Mutating an antibody Fv against a Flavobacteriales plasmid stabilization protein

The starting design was an antibody Fv that sat across the helices and N-terminal strand of a plasmid stabilization protein from Flavobacteriales. All structures and binding effects here are model predictions, and none was measured experimentally.

Target: MKIVWEDRALSDLKNAISFIKLQSPKNAEMVLEKLIKLSESLSNMPYKFPKEPVYNRENIRFVTKWSFKIIYQVENEMIIILRIFSIHQNPDKILE

Starting design: VH: EVQLVQSGAEVKKPGESLKISCKGSGYLFLIYKIGWVRQMPGKGLEWMGDIYPIRSKTTYSEKFKVQVTISADKSISTAYLQWSSLKASDTAMYYCARIGPPMNRKLRGVIQYWGQGTLVTVSS VL: DIVMTQTPLSLSVTPGQPASISCRSSQSLLDSFGDTFLHWYLQKPGQSPQLLIYKVSNRASGVPDRFSGSGSGTDFTLKISRVEAEDVGVYYCSQSRTSPITFGQGTKVEIK

In silico complex, binder last:
């Protein structure tokens, strides 16, 4: 399966990494690498992670790593990364 | 503001080595490919290769594969193009270019930003 | 390698008149997502290239709407509805559907 990131997910990632980089550039690089690697692993058994309850669609799933909720869609033999959402934000902002 | 700032013009002799640089700023350097493009005097644009810094993965055009080395230093957000032994035929303008993130459906393979160019002159 | 062929290679235009540049690829530039990886760059005299249009018809930020792109598969067109003095330079089409990225020969546009 191919893995692609929507613009909002890429923006989410950039914002999260920029914040971490202020504290530790080395940790920012490690977090960036691990989040990208996690997204790539989703092509293996893409439905094994739970349905995202705000989207509430069978083909929209999420996985959590550290404080980040990775929200993705399974579509036509591809994985589409929709959001990199901080679990510290109000869940109602997921669709924003 | 996104910027790609290249090292200054070079005047070299055949057989000498050279390493030119392209420093990126104002964006997340690690997730964008940096490509190198040659423009020989009075000629068009030729893609030489690129590097994907987060993976340290380089891709070369077959024409340039053994002629140059592309590298990056992630700690200073800088990409490099280097020759071990320059030839007079290497005289050209060299541009670095920021190619959209490979994972981004919208911008992958799109060159949004170009450096100012580095003129390399190789003459006896 | 995908070969990109531009016509014409040179174009002399009266100010205010339209201009049209053709670009053909040796293979389809359409990918499995339905995206077409054909782009246009302008190199003004003494300057670096700049992105004009990406993925056939999308204007880059700050590009006037007198520039438009069209086409599909292997056959593409850049149109300038009304050429201005600042539009002079060399126009390149490019593909990024497959590695290596390749460019057309360039079309030099000048004012007559």
């Amino acid at each position: 399966m191919k893995i692609v990131w929507e613009d909002r997910a890429l923006s989410d990632l950039k914002n999260a990494i920029s914040f971490i980089k202020l504290q530790s550039p080395k940790n920012a690089e490690m977090v960036l690498e691990k989040l990208i690697k996690l997204s790539e692993s989703l092509s293996n058994m893409p439905y094994k992670f739970p349905k995202e309850p705000v989207y509430n669609r069978e083909n929209i799933r999420f996985v959590t790593k550290w404080s980040f909720k990775i929200i993705y869609q399974v579509e036509n033999e591809m994985i589409i990364i929709l959001r990199i959402f901080s679990i510290h934000q109000n869940p109602d902002k997921i669709l924003e | 503001e996104v910027q790609l700032v290249q090292s200054g013009a070079e005047v070299k002799k055949p057989g000498e080595s050279l390493k030119i640089s392209c420093k990126g700023s104002g964006y997340l350097f690690l997730i964008y490919k940096i490509g190198w493009v040659r423009q020989m005097p009075g000629k068009g644009l030729e893609w030489m290769g690129d590097i994907y810094p987060i993976r340290s993965k380089t891709t070369y055009s077959e024409k340039f594969k053994v002629q140059v080395t592309i590298s990056a230093d992630k700690s200073i957000s800088t990409a490099y193009l280097q020759w071990s032994s320059l030839k007079a035929s290497d005289t050209a303008m060299y541009y670095c270019a920021r190619i959209g993130p490979p994972m981004n459906r919208k911008l992958r393979g799109v060159i949004q930003y170009w450096g100012q160019g580095t003129l390399v002159t190789v003459s006896s | 390698d995908i070969v990109m062929t531009q016509t014409p290679l040179s174009l002399s235009v009266t100010p205010g008149q339209p201009a049209s540049i053709s670009c053909r690829s040796s293979q389809s530039l359409l990918d499995s997502f339905g995206d077409t990886f054909l782009h246009w760059y302008l190199q003004k005299p003494g300057q670096s290239p700049q992105l004009l249009i990406y993925k056939v018809s999308n204007r880059a930020s700050g590009v006037p709407d007198r520039f438009s792109g069209s086409g599909s598969g292997t056959d593409f067109t850049l149109k300038i509805s009304r050429v201005e003095a600042e539009d002079v330079g060399v126009y390149y089409c490019s593909q990024s559907r497959t590695s290596p990225i390749t460019f057309g020969q360039g079309t030099k546009v000048e004012i007559k």

Numbering is sequential along each chain, with no antibody scheme. Antibody residues carry VH or VL, and unprefixed residues belong to the target.

VH Leu28, Leu30, Ile31 and Ile54 covered the helices, VH Met103 formed a backbone hydrogen bond with target Trp5, and VL Phe33 rested on the strands. Salt bridges joined VH Arg55, Lys74 and Lys106 to target Glu40, Glu29 and Asp7, respectively. Each mutant was built on and compared with the running best, initially this design.

The first mutant, VH Ile54Leu/Arg55Leu/Asn104Asp, changed an isoleucine touching Leu32 and Glu33, the arginine paired with Glu40, and an asparagine hydrogen-bonded to Trp5 and Asp7. It was predicted to bind more weakly. VH Leu54 added Ile36, but the salt bridge and hydrogen bonds vanished, and VH Asp104 sat near Asp7. Poorer charge matching probably outweighed the extra packing.

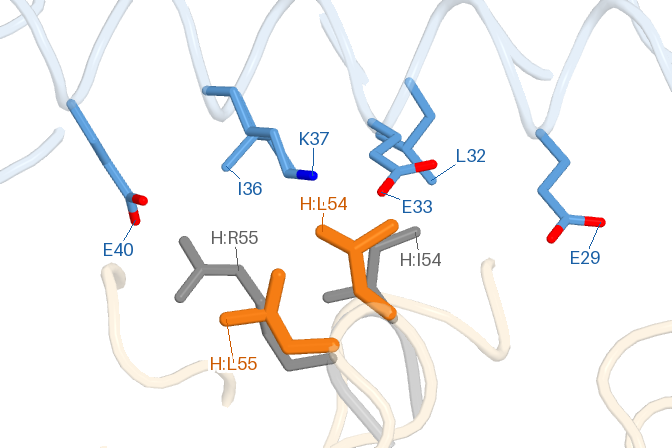
VH Ile54Leu/Arg55Leu near Leu32, Ile36 and Glu40, with old side chains gray, new ones orange and target residues blue. In every panel, a dashed line is a polar contact in that particular model; the description keeps to bonds found in a majority of the models.

VH Leu28Lys/Tyr32Glu/Arg55Lys replaced a leucine against Lys14, Ile17 and Leu32, a tyrosine hydrogen-bonded to Lys14, and the partner of Glu40. Predicted binding diminished. The pose shifted, and although VH Lys55 kept the salt bridge, VH Glu32 found no stable partner and VH Lys28 approached Lys14, which likely repelled it.

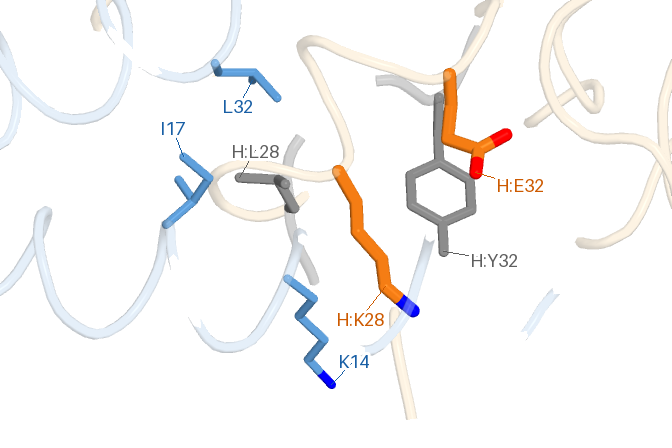
VH Leu28Lys/Tyr32Glu with Lys14, Ile17 and Leu32.

VH Leu28Lys alone altered the same helix contact. It was predicted to bind far more weakly, and the complex could not be placed reliably. A positive charge seems ill suited to this greasy patch beside Lys14.

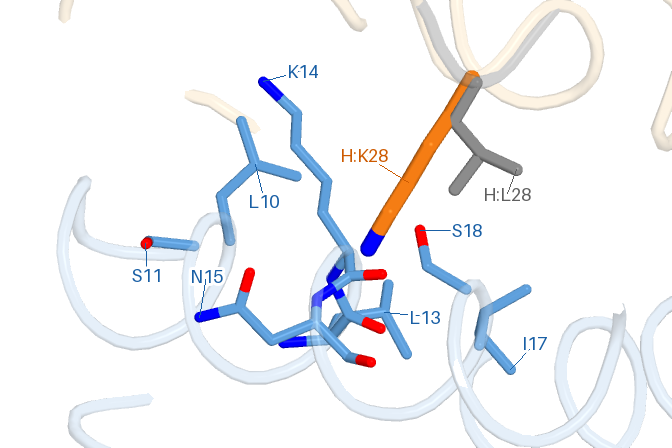
VH Leu28Lys overlaid on the earlier pose, near Leu13, Lys14 and Ile17.

VH Leu28Val shortened that leucine, which was predicted to diminish binding. Valine touched only Lys14, apparently lacking the reach for Ile17 and Leu32.

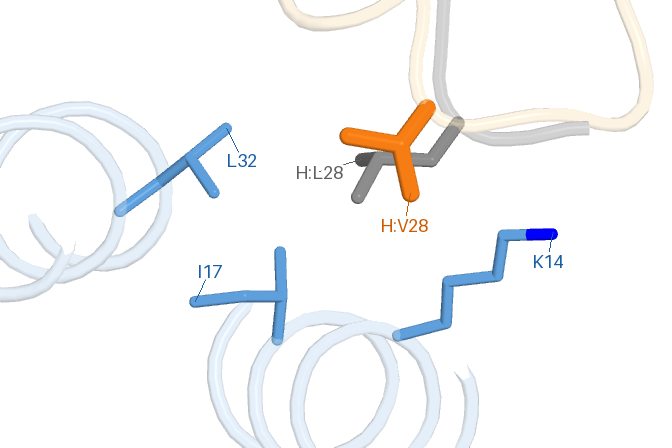
VH Leu28Val beside Lys14, Ile17 and Leu32.

VH Met103Tyr exchanged the methionine lying against Trp5 and Ile36. Predicted binding fell sharply, and no dependable pose emerged. Perhaps a rigid ring could not fit where the flexible chain had.

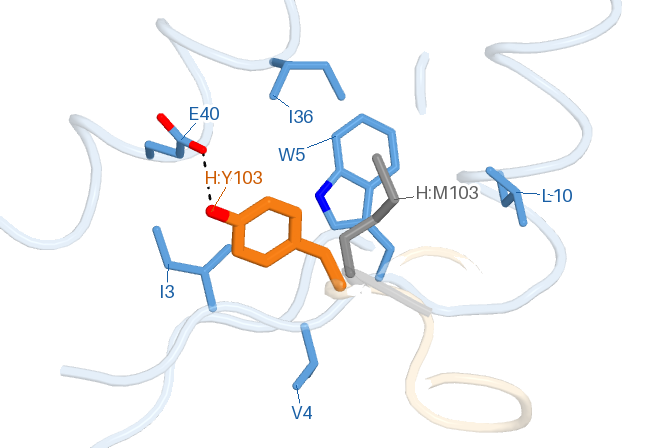
VH Met103Tyr among Trp5, Leu10 and Ile36.

VH Asn104Ile/VL Phe33Tyr altered the asparagine bonded to Trp5 and Asp7 and the ring covering Lys2, Val4 and Met78. The pair was predicted to bind more weakly. Isoleucine contacted Trp5 and Leu10 without hydrogen bonding, while tyrosine only grazed Lys2 and Met78. Either mutation could have been responsible.

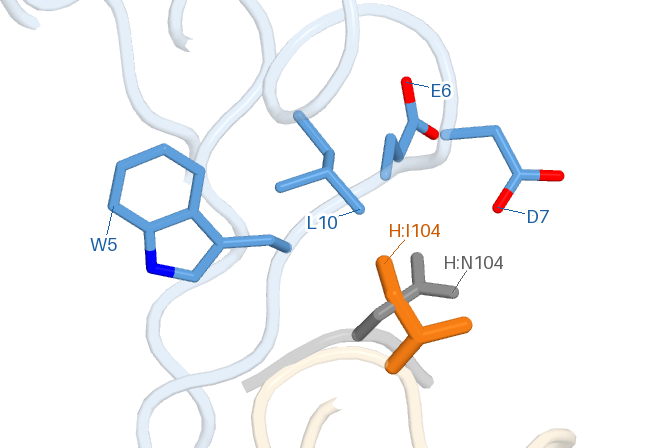
VH Asn104Ile with Trp5, Asp7 and Leu10.

In VH Leu30Asn/VH Arg108Glu/VL Phe33Tyr, the original leucine touched Glu29 and Leu32, the arginine brushed Val4, and the phenylalanine covered the strands. This mutant was predicted to bind more tightly and became the running best. VH Glu108 formed a salt bridge with Lys2, a plausible source of the gain, though this mutant alone could not establish that. VL Tyr33 lay against Lys2 and Met78, and VH Asn30 made little contact. Nearby, Lys14 traded its hydrogen bond with VH Tyr32 for one with the VH Gly26 backbone.

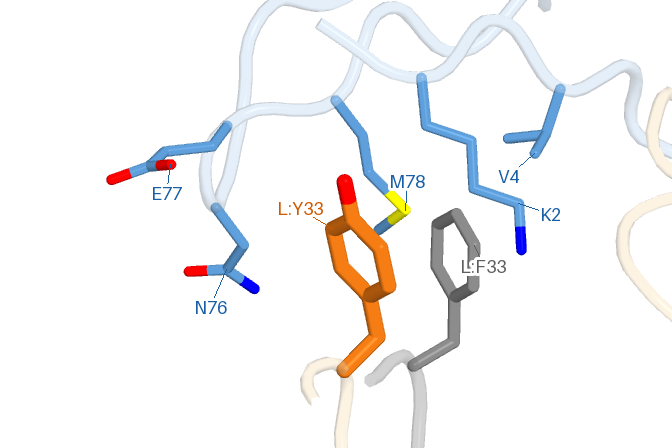
VL Phe33Tyr near Lys2, Val4 and Met78.

VH Arg105Pro changed a residue that touched Val4 and shared a backbone hydrogen bond with Trp5. It was predicted to diminish binding greatly. Proline kept the Val4 contact, but the hydrogen bond went, as did the VH Lys106 salt bridge. Its constrained backbone and missing amide hydrogen probably disrupted pairing with the strand.

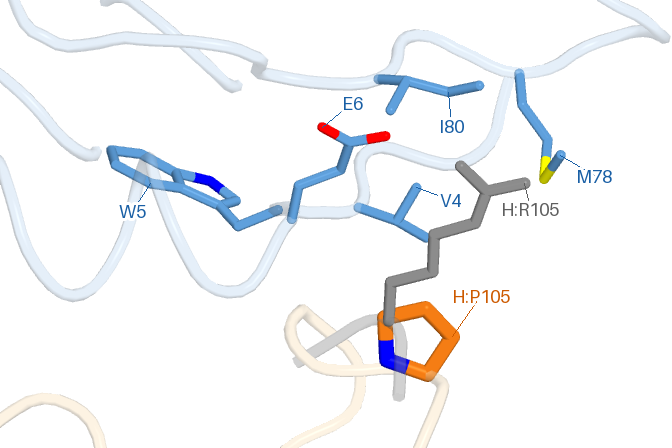
VH Arg105Pro beside Val4 and Trp5.

VH Pro102Tyr replaced a proline that skimmed Lys2, Ile3 and Val4. Predicted binding was essentially unchanged, so the mutation was not kept. Tyrosine leaned on Glu40 and hydrogen-bonded to it, while VH Lys74 lost a salt bridge with Glu33. These effects may have cancelled.

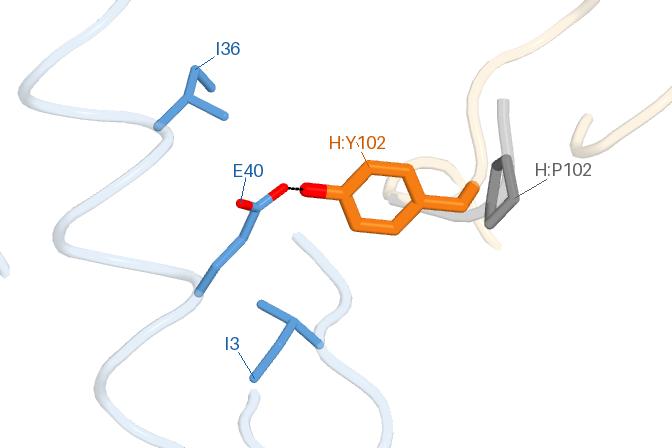
VH Pro102Tyr with Ile3, Ile36 and Glu40.

VH Leu28Met revisited the leucine, which now lay against Leu13, Lys14 and Ile17. The mutant was predicted to bind more weakly. Methionine missed Ile17, suggesting that leucine's branched tip fitted better.

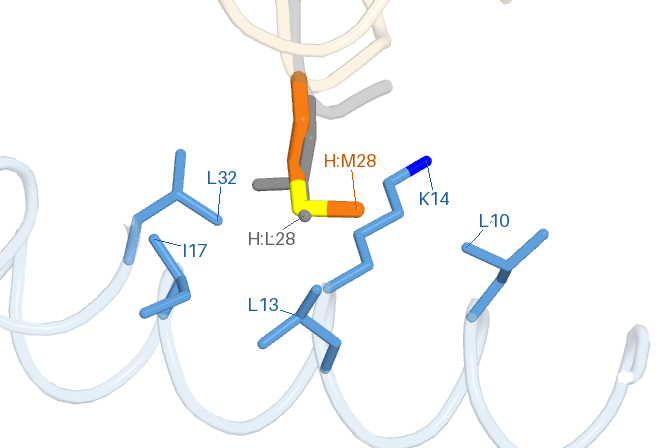
VH Leu28Met near Leu13, Lys14 and Ile17.

VH Leu28Phe put a ring on the same patch, and predicted binding diminished steeply. Phenylalanine kept Lys14 and Ile17 but lost Leu13, and the VH Gly26 hydrogen bond disappeared. Its bulk may have displaced the loop.

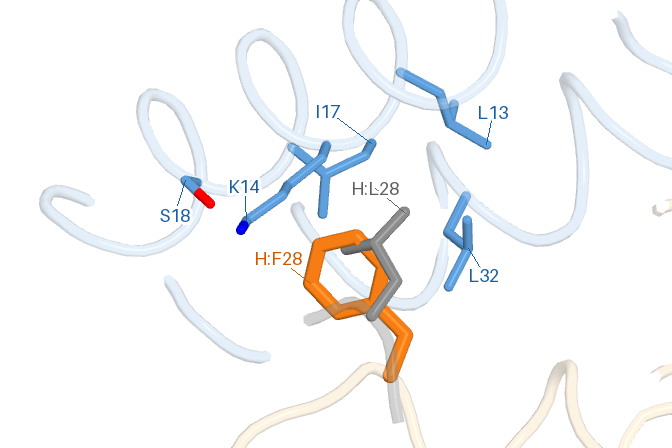
VH Leu28Phe among Leu13, Lys14 and Ile17.

VH Asn30Leu/Lys57Glu/Ile99Glu reverted the asparagine grazing Glu29 and Leu32 and changed two residues without stable target contacts. Weaker binding was predicted. Leucine regained its original packing, and neither glutamate engaged the target. Neighbouring contacts were both gained and lost, leaving no clear explanation.

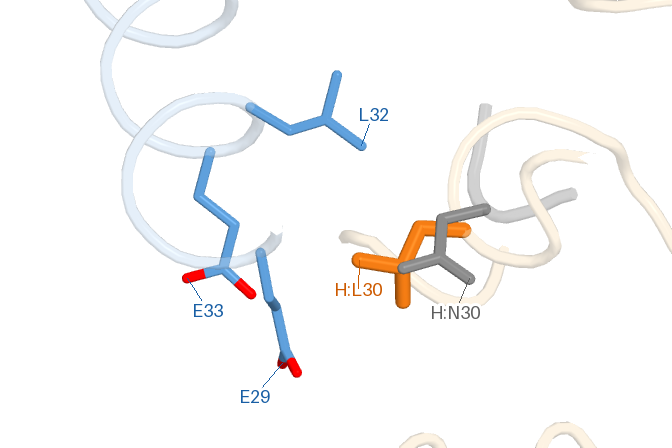
VH Asn30Leu with Glu29, Leu32 and Glu33.

VH Tyr27Asn/Ile31Asn/Arg55Lys replaced a tyrosine brushing Lys14, an isoleucine against Leu32 and Ile36, and the arginine bridging to Glu40. It was predicted to bind much more weakly, with no trustworthy pose. Losing the hydrophobic isoleucine was a plausible cause, but was not isolated.

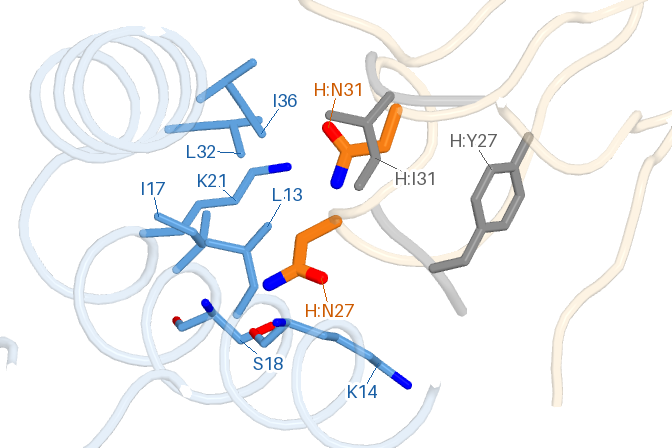
VH Tyr27Asn/Ile31Asn overlaid on the earlier pose, near Lys14, Leu32 and Ile36.

VH Arg55Lys/Lys106Arg swapped the basic residues paired with Glu40 and Asp7. This was predicted to boost binding, and both mutations were carried forward. The same salt bridges remained, so the contacts did not explain the gain or show which swap mattered.

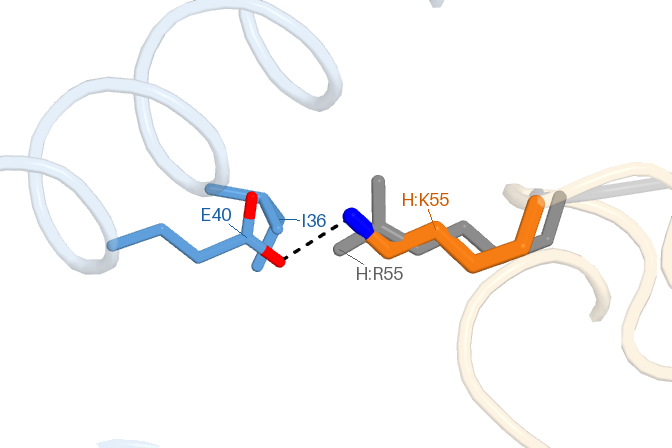
VH Arg55Lys beside Ile36 and Glu40.

VH Asn104Ile was then tried alone, in a design where the asparagine simply rested on Leu10. It was predicted to bind more tightly and became the running best. Isoleucine also touched Leu10, probably as a better hydrophobic partner. Unlike in the starting design, the asparagine had no hydrogen bonds to the target to lose, which may explain the contrast with the earlier double mutant.

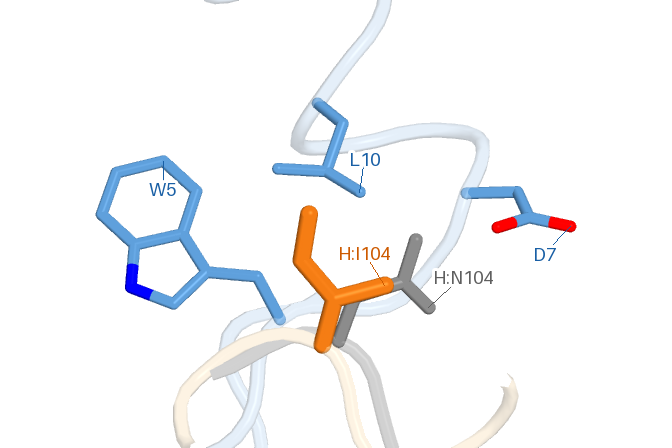
VH Asn104Ile near Trp5, Asp7 and Leu10.

VH Tyr27Arg/Ile31His again changed the tyrosine skimming Lys14 and the isoleucine on Leu32 and Ile36. Predicted binding dropped heavily, and the Fv's placement was uncertain. Added charge near Lys14, a polar ring on a hydrophobic patch, or both could have contributed.

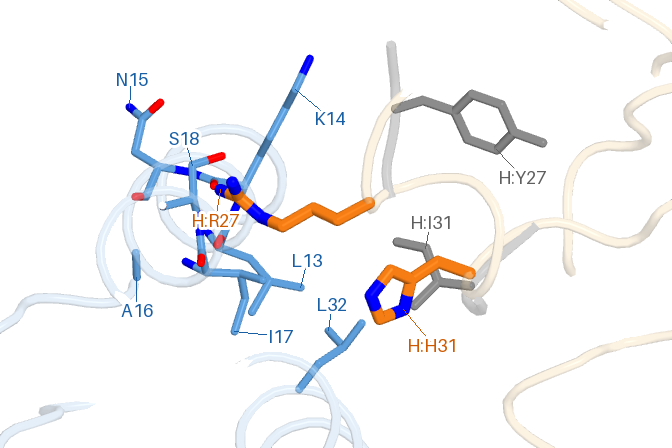
VH Tyr27Arg/Ile31His overlaid on the earlier pose, near Lys14, Ile17 and Leu32.

VH Glu108Arg reverted the glutamate paired with Lys2. The mutant was predicted to bind far more weakly. Like charges now stood where the salt bridge had been, supporting the idea that VH Glu108 contributed to the earlier gain.

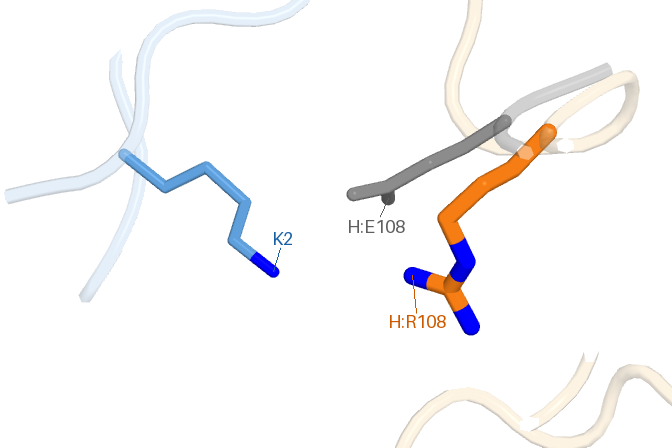
VH Glu108Arg beside Lys2.

VH Ile31Trp enlarged the residue on Leu32 and Ile36. It was predicted to diminish binding severely. Tryptophan kept both contacts and added Trp5, Leu10 and Leu13, so lost packing was no explanation. The large ring may have crowded the interface.

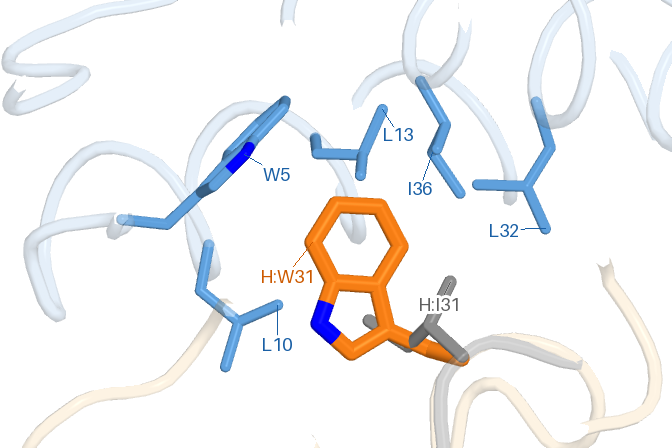
VH Ile31Trp among Trp5, Leu10, Leu13, Leu32 and Ile36.

The best design overall combined VH Leu30Asn/Arg55Lys/Asn104Ile/Lys106Arg/Arg108Glu with VL Phe33Tyr. It was predicted to bind far more tightly than the start, with a confidently modelled interface.

Final design: VH: EVQLVQSGAEVKKPGESLKISCKGSGYLFNIYKIGWVRQMPGKGLEWMGDIYPIKSKTTYSEKFKVQVTISADKSISTAYLQWSSLKASDTAMYYCARIGPPMIRRLEGVIQYWGQGTLVTVSS VL: DIVMTQTPLSLSVTPGQPASISCRSSQSLLDSYGDTFLHWYLQKPGQSPQLLIYKVSNRASGVPDRFSGSGSGTDFTLKISRVEAEDVGVYYCSQSRTSPITFGQGTKVEIK

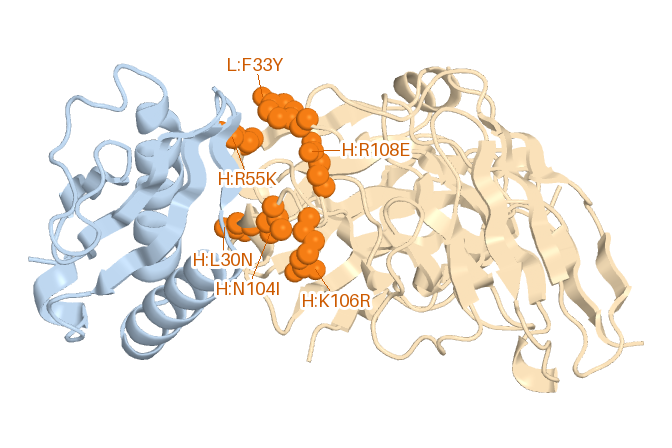
The final complex, with the target pale blue, the Fv pale orange and side chains differing from the start as orange spheres.

For this target, the predictions favor a centre of medium-sized hydrophobic side chains: VH Leu28 on Leu13, Lys14 and Ile17; VH Ile31 and VH Ile54 on Leu32 and Ile36; VH Met103 on Trp5 and Ile36; and VH Ile104 on Leu10. Backbone hydrogen bonds from VH Gly26 to Lys14 and VH Met103 to Trp5 accompany that packing, and the VL Tyr33 ring covers Lys2 and Met78.

Around the centre, they favor complementary charges, with VH Lys55 facing Glu40, VH Arg106 facing Asp7 and VH Glu108 facing Lys2. They argue against like charges beside Lys2, Lys14 and probably Asp7, large aromatics at VH positions 28, 31 and 103, proline at VH 105, and possibly polar residues at VH 31. Matching shape and charge appeared to matter more than adding contacts.